Engineer: The target is a NUDIX hydrolase, or possibly one domain of it, and the binder is a 64-residue minibinder.

Target sequence: MHFSDYDTRLAGYAVIVNQDREILLSWFNGGSEPAHALWTLPGGGIEFHESIEAGTIREIKEETGFDAELIRPLTTHTFTENRSNSARRRSVSRPFKGVRVVYEADITGGMLGTLEVDGTTDRAEWLAIDSLADVRHARIIDIGLDAWRAAV

Starting binder: DENDELLAEYEVELSSGDIFEVSIYEKSLRVRGPYASLDVEFDSKLFTLEFKKKIAATFLESLE

The two are predicted to dock like this:
Amino acid sequence: MHFSDYDTRLAGYAVIVNQDREILLSWFNGGSEPAHALWTLPGGGIEFHESIEAGTIREIKEETGFDAELIRPLTTHTFTENRSNSARRRSVSRPFKGVRVVYEADITGGMLGTLEVDGTTDRAEWLAIDSLADVRHARIIDIGLDAWRAAV
Amino acid sequence: DENDELLAEYEVELSSGDIFEVSIYEKSLRVRGPYASLDVEFDSKLFTLEFKKKIAATFLESLE
Repeated sequence: MHFSDYDTRLAGYAVIVNQDREILLSWFNGGSEPAHALWTLPGGGIEFHESIEAGTIREIKEETGFDAELIRPLTTHTFTENRSNSARRRSVSRPFKGVRVVYEADITGGMLGTLEVDGTTDRAEWLAIDSLADVRHARIIDIGLDAWRAAV
Repeated sequence: DENDELLAEYEVELSSGDIFEVSIYEKSLRVRGPYASLDVEFDSKLFTLEFKKKIAATFLESLE
């Protein structure tokens, strides 16, 4: 695919681990392709006029119900998306490439429960880190956890 | 923003020969080139200059 045939995107995600070694994850429902549903880090695309921190905190709130404080950046990751994954719209958007920034974050308030209606996140849950091999999950989780372990 | 201090400015040549300009400010990062651009705004001092450079490098790697 030629570079003029895709867009560029910025996204922020969070590694949030509690005292019981559970990680907060969001269930991506697959959008227009339910077979692609999996666990991923809470986070998402940064809007044009918001800071990366503000956009990441907003996505955490929308997906998980929690208010969060970003502690530090952990790592970056490139990603490619070939079509829209929004469950609200089944139209094909332009493919994109982009940068994901992964933060370490802590919860400062709120309560567990996605606030999204008709979105791409169906729920959020605490999952034991030791159990991740047993569930379908996105690679960004492994990348984020590796960086988080190296920083701790 | 008019109070945003420039911290670094440099060019990166991709393997294609294409030239991108990177401008790093205290509160923002700008990458500009012939067919792609990136803009990042920051609220806090969480990001060091070196991590802001890493964001720019990651973006440019995605173009190759």

Where is the site?

Analyst: It centers on the target's strands, including Thr8, Leu10, Leu70 to Thr78 and Val99 to Tyr103, and takes in Ser51, Ile52 and Glu53, where a loop enters a helix. The binder meets it with its fourth strand, the following loop and a helix. All structures and outcomes here are computed, with no experiment behind them.

Engineer: What does Leu46 to Arg do in that binder loop?

Analyst: The variant is inferior by the score. Leucine rests against the target's Leu70 and Ile71, while arginine yields no reliable pose. A charged side chain probably suits those nonpolar neighbors poorly. The starting design remains the reference, the best so far.

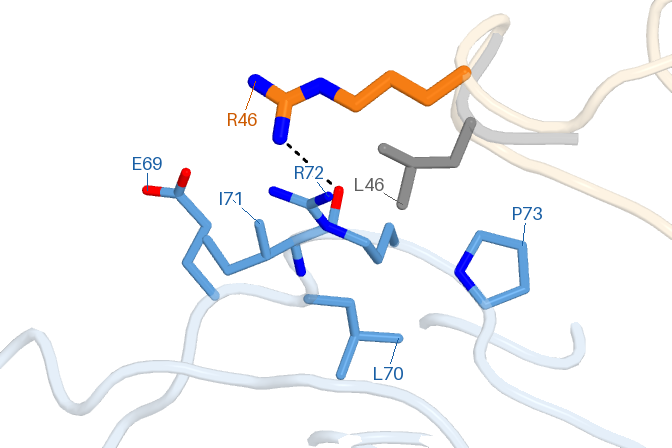
Leu46 to Arg near the target's Glu69 to Pro73, with the old side chain gray, the new one orange and target residues blue. In every panel, a dashed line is a polar contact in that particular model; a bond that most other predictions lack is treated as absent in the text.

Engineer: And Leu46 to Ile?

Analyst: That is far superior by the score and becomes the reference. Isoleucine keeps the target's Leu70, gives up Ile71 and reaches Arg72, Pro73 and Tyr103. Elsewhere, binder Lys54 gains target Thr75, and binder Phe47 loses target Val101. The side chain is still hydrophobic but branches closer to the backbone, which may seat this version of the loop better.

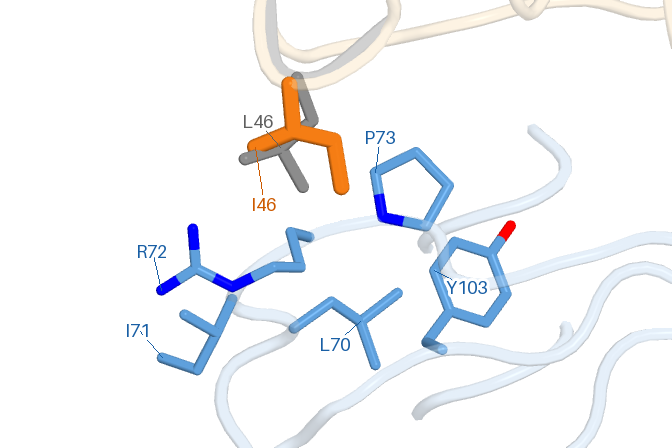
Leu46 to Ile with the target's Leu70 to Pro73 and Tyr103.

Engineer: What about Ile55 to Ala, in the binder's helix?

Analyst: By the score it is far inferior, so Ile55 stays. Isoleucine lies against the target's Val101, and with alanine the complex cannot be placed with confidence. A lone methyl group presumably leaves a gap where the hydrophobic faces of helix and sheet meet.

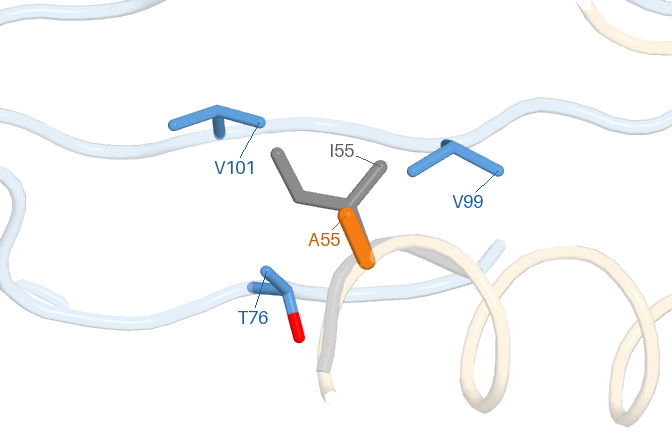
Ile55 to Ala, laid onto the earlier design's pose, with the target's Thr76, Val99 and Val101.

Engineer: How does its helix neighbor respond to Lys54 to Tyr?

Analyst: This variant is far inferior to the reference by the score. Lysine lies along the target's Thr75 and Thr76, whereas tyrosine gives no trustworthy pose. A flexible chain can adapt to that surface, and a broad, rigid ring may not fit.

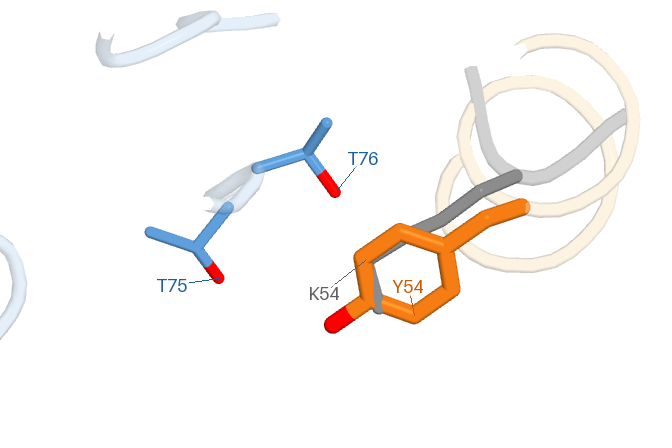
Lys54 to Tyr beside the target's Thr75 and Thr76.

Engineer: What happens with Tyr35 to Ser, in a loop before the binder's fourth strand?

Analyst: The score ranks it superior, and Ser35 joins Ile46 in the reference. Tyrosine touches the target's Phe3, while serine has no lasting contact with the target. Binder Thr58 picks up target His77, and binder Lys54 loses target Thr75. These shifts do not really explain the gain, though they show that the aromatic contact is dispensable in the model.

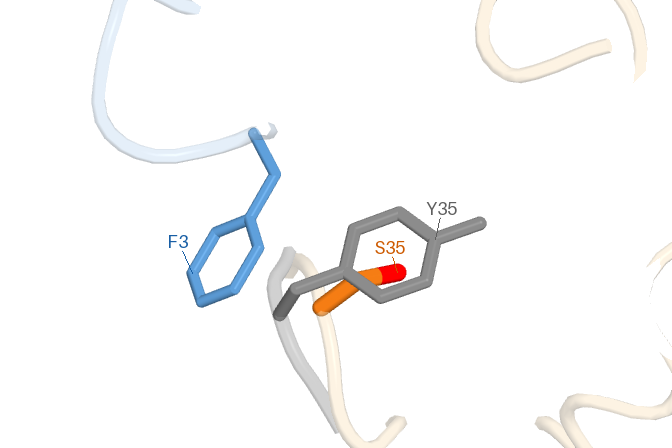
Tyr35 to Ser with the target's Phe3.

Engineer: And Lys54 to Gln in the helix?

Analyst: It is about level by the score, so lysine stays. Glutamine keeps the packing against the target's Thr76 and adds a hydrogen bond to it, without a clear benefit. Taken with the tyrosine result, this suggests that a slender, flexible side chain matters more here than positive charge.

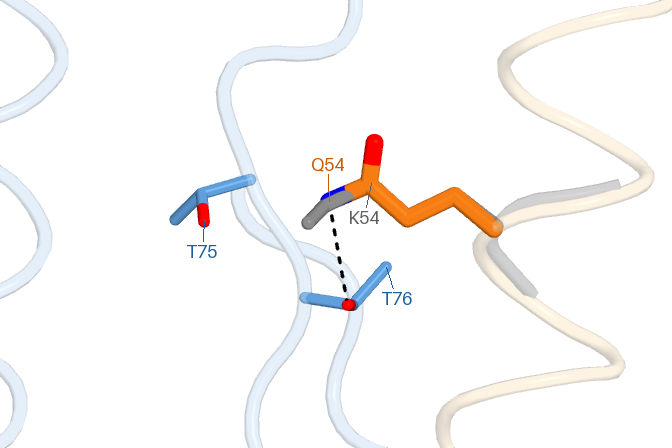
Lys54 to Gln beside the target's Thr75 and Thr76.

Engineer: What does Ile46 to Val do in the loop?

Analyst: The substitution is far inferior by the score and is dropped. Isoleucine in this reference contacts the target's Arg72, Pro73 and Tyr103, but valine leaves the pose uncertain. It has the same branching with one carbon fewer, so it may be too short to fill the space.

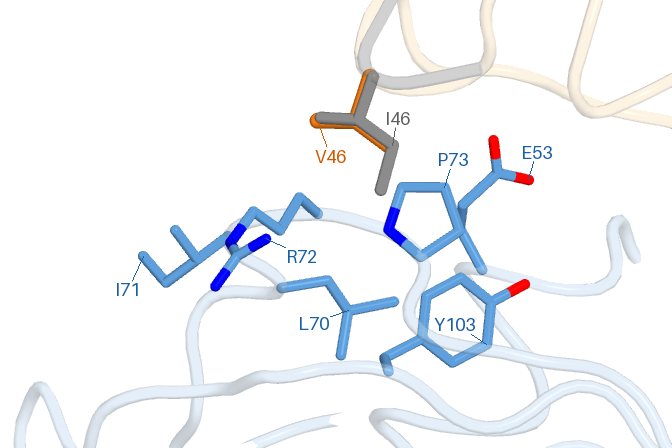
Ile46 to Val with the target's Glu53, Leu70 to Pro73 and Tyr103.

Engineer: How about Asp43 to Tyr, earlier in that loop?

Analyst: Far inferior by the score, so Asp43 is kept. Aspartate hydrogen bonds to the target's Ser51, packs against Ser51 and Glu53, and has a backbone hydrogen bond to Glu53. With tyrosine, no dependable pose emerges. Removing a negative charge next to Glu53 might seem helpful, but the ring is probably too large for this close polar arrangement.

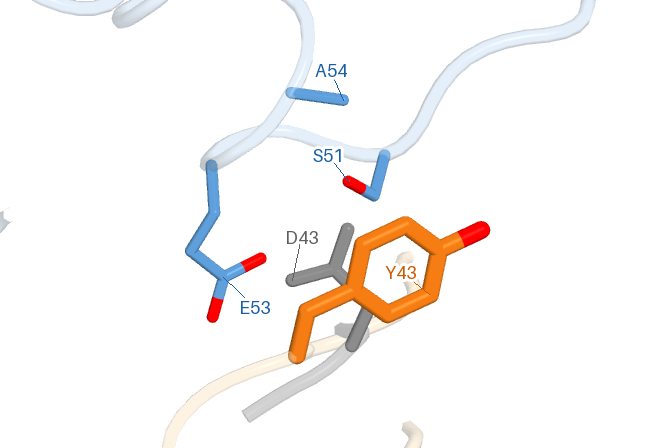
Asp43 to Tyr with the target's Ser51, Glu53 and Ala54.

Engineer: What comes of Phe47 to Asn, also in the loop?

Analyst: The variant is superior by the score, and the reference now carries Ser35, Ile46 and Asn47. Phenylalanine packs against the target's Ile52, Glu53, Pro73 and Tyr103. Asparagine keeps only the Tyr103 packing but hydrogen bonds to both Glu53 and Tyr103. An amide can pair with a carboxylate and a hydroxyl, which may suit this spot better than a nonpolar ring.

The surroundings shift too, so those bonds may not be the whole cause. Binder Ile46 gains target Leu70 and Ile71, and binder Lys54 regains target Thr75. Binder Ser44 loses a hydrogen bond to target Glu53, and binder Phe51 loses target Leu74.

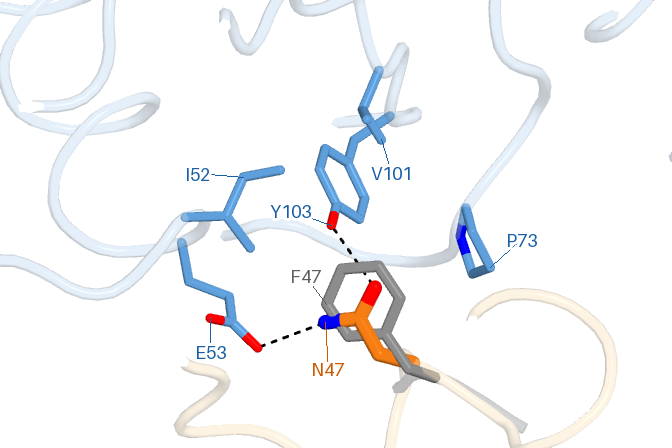
Phe47 to Asn with the target's Ile52, Glu53, Pro73, Val101 and Tyr103.

Engineer: With Asn47 next door, how does Ile46 to Met fare?

Analyst: The score is essentially unchanged, and isoleucine stays. Methionine covers the same target residues, Leu70, Ile71, Arg72 and Tyr103, and adds Pro73. The patch appears to accept an unbranched hydrophobic chain of sufficient length.

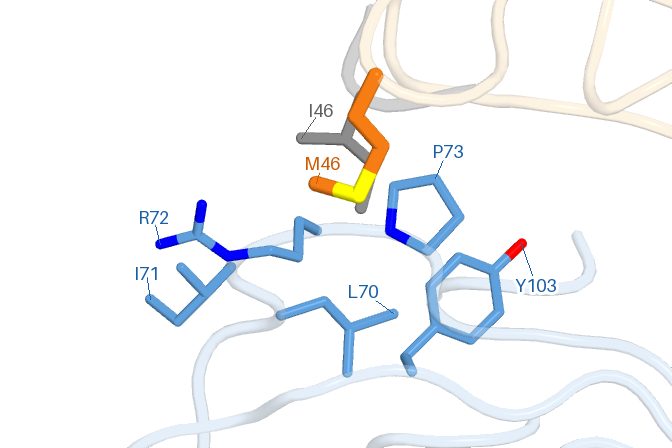
Ile46 to Met with the target's Leu70 to Pro73 and Tyr103.

Engineer: And Ile46 to Asn?

Analyst: That one is inferior by the score and is set aside. Asparagine trades isoleucine's packing for a hydrogen bond to the backbone of the target's Ile71, and binder Asp43 stops packing against target Ser51. The bond apparently cannot make up for the lost nonpolar contact. The same amide that helps at binder position 47 hurts one residue away.

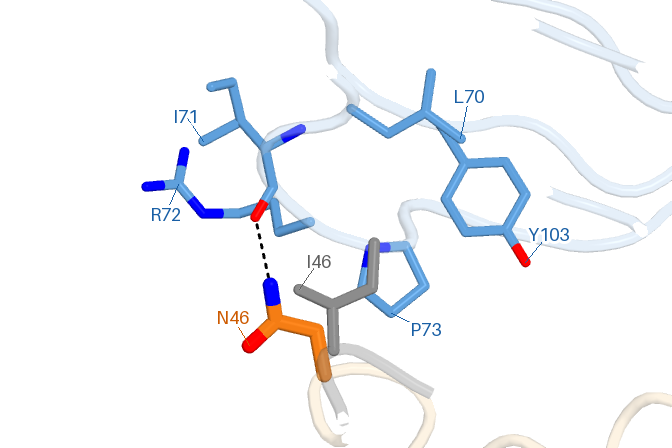
Ile46 to Asn with the target's Leu70 to Pro73 and Tyr103.

Engineer: What about Glu41 to Asp, on the binder's fourth strand?

Analyst: It is comparable by the score, and Glu41 remains. Both residues touch the target's Ser51 and form a main-chain hydrogen bond with the backbone of its Ile52. That bond does not involve the side chain, which probably explains why shortening it matters little.

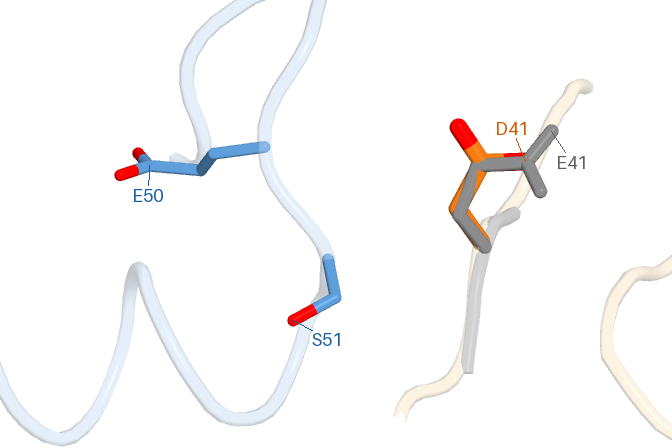
Glu41 to Asp with the target's Glu50 and Ser51.

Engineer: How does Leu63 to Tyr do, at the end of the binder's helix?

Analyst: The score puts it on a par with the reference, which keeps leucine. Leucine only grazes the target's Lys97, and tyrosine packs against it, while binder Ser62 loses its contact with target Thr78. Extra contact at this edge brings no evident net gain.

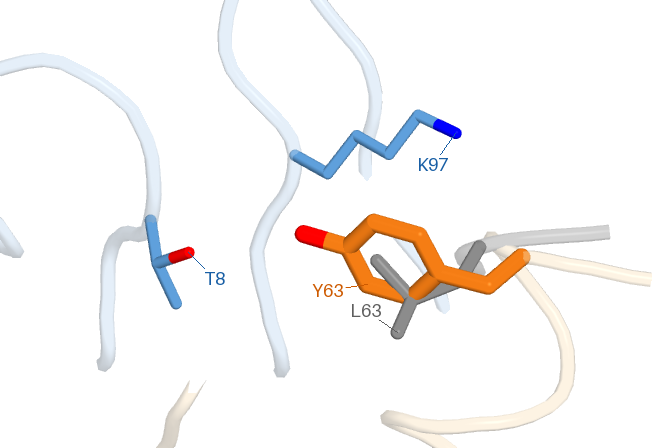
Leu63 to Tyr with the target's Thr8 and Lys97.

Engineer: And Leu63 to Val?

Analyst: There is little difference by the score, so the reference stands. Valine brushes the target's Tyr6 in place of Lys97. With both a larger and a smaller residue tolerated, this position seems to contribute little to the interface.

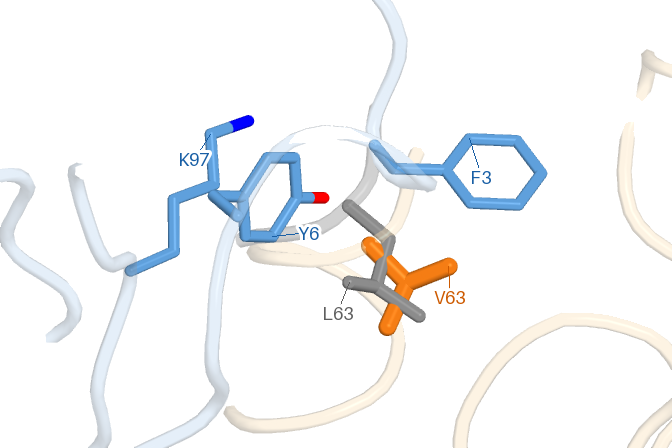
Leu63 to Val with the target's Phe3, Tyr6 and Lys97.

Engineer: Back in the loop, what does Asp43 to Asn do?

Analyst: It roughly ties by the score, and aspartate is retained. Asparagine preserves the hydrogen bonds and packing with the target's Ser51 and Glu53 while removing the like charge near Glu53. That repulsion therefore seems to cost little. Given the tyrosine result, compact size and hydrogen bonding look more important than charge.

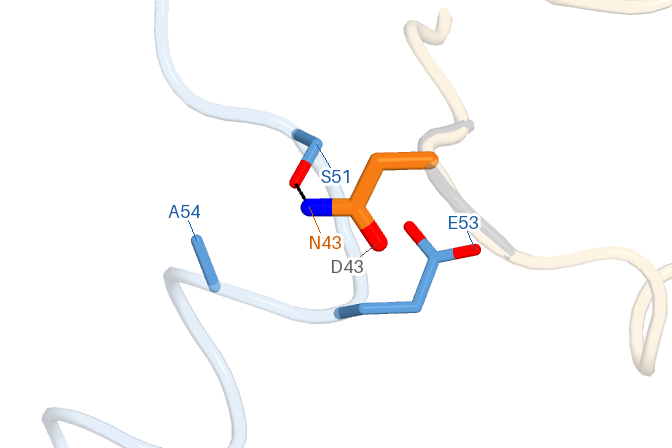
Asp43 to Asn with the target's Ser51, Glu53 and Ala54.

Engineer: What about Ile46 to Leu, which restores the starting residue?

Analyst: It is about equal by the score, so Ile46 stays. Leucine keeps the target's Leu70, Ile71, Arg72 and Tyr103 and adds Pro73, while binder Ser44 exchanges packing against target Glu53 for a hydrogen bond. Isoleucine's large advantage in the starting design does not recur alongside Ser35 and Asn47. It evidently depends on context, perhaps on the neighbor at 47, though no variant separates the two substitutions in this comparison.

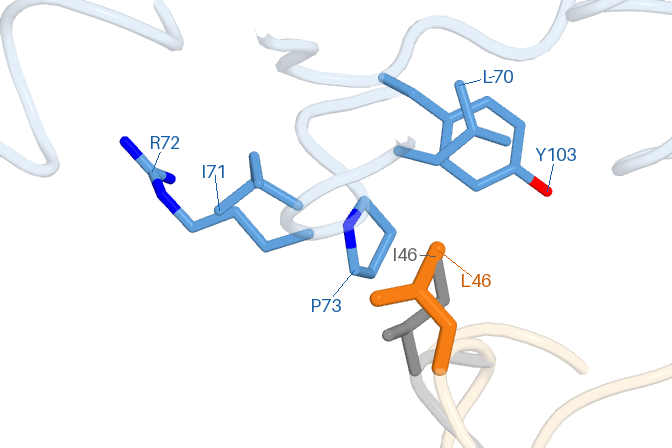
Ile46 to Leu with the target's Leu70 to Pro73 and Tyr103.

Engineer: Which design is best overall?

Analyst: The one combining Tyr35 to Ser, Leu46 to Ile and Phe47 to Asn. It is far superior to the start by the score, and its interface is predicted with confidence.

Final binder: DENDELLAEYEVELSSGDIFEVSIYEKSLRVRGPSASLDVEFDSKINTLEFKKKIAATFLESLE

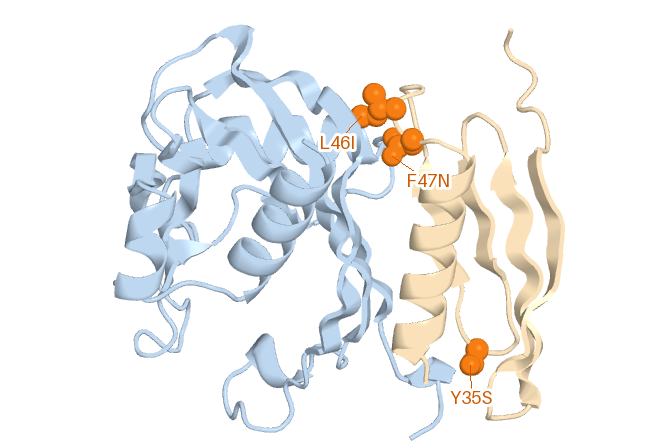
The whole final complex, with the target pale blue, the binder pale orange and side chains that differ from the start as orange spheres.

Engineer: So what does this target want from a binder?

Analyst: The predictions favor a hydrophobic helix face against the target's sheet. Binder Ile55 covers target Val101, flanked by binder Phe51 over target Pro73 and Val101 and binder Phe59 over target Thr8 and Val99, while binder Thr58 hydrogen bonds to target Thr76. Of these, only Ile55 is probed by substitution, and alanine is a poor replacement. Binder position 54 suits a flexible lysine or glutamine.

On the binder's strand and loop, Val40 and Phe42 pack against target Ile52, and position 41 bonds to its backbone. Position 43 favors a compact aspartate or asparagine beside target Ser51 and Glu53. Position 46 favors a sizable hydrophobic side chain, with isoleucine, leucine and methionine alike in the final setting. At 47, asparagine linking target Glu53 and Tyr103 is preferred to phenylalanine. Toward the binder's edges, serine is favored over tyrosine at 35, and 63 is permissive.

The predictions argue against tyrosine at binder positions 43 and 54, shrinking 55 to alanine or 46 to valine, and putting a polar or charged side chain such as asparagine or arginine at 46.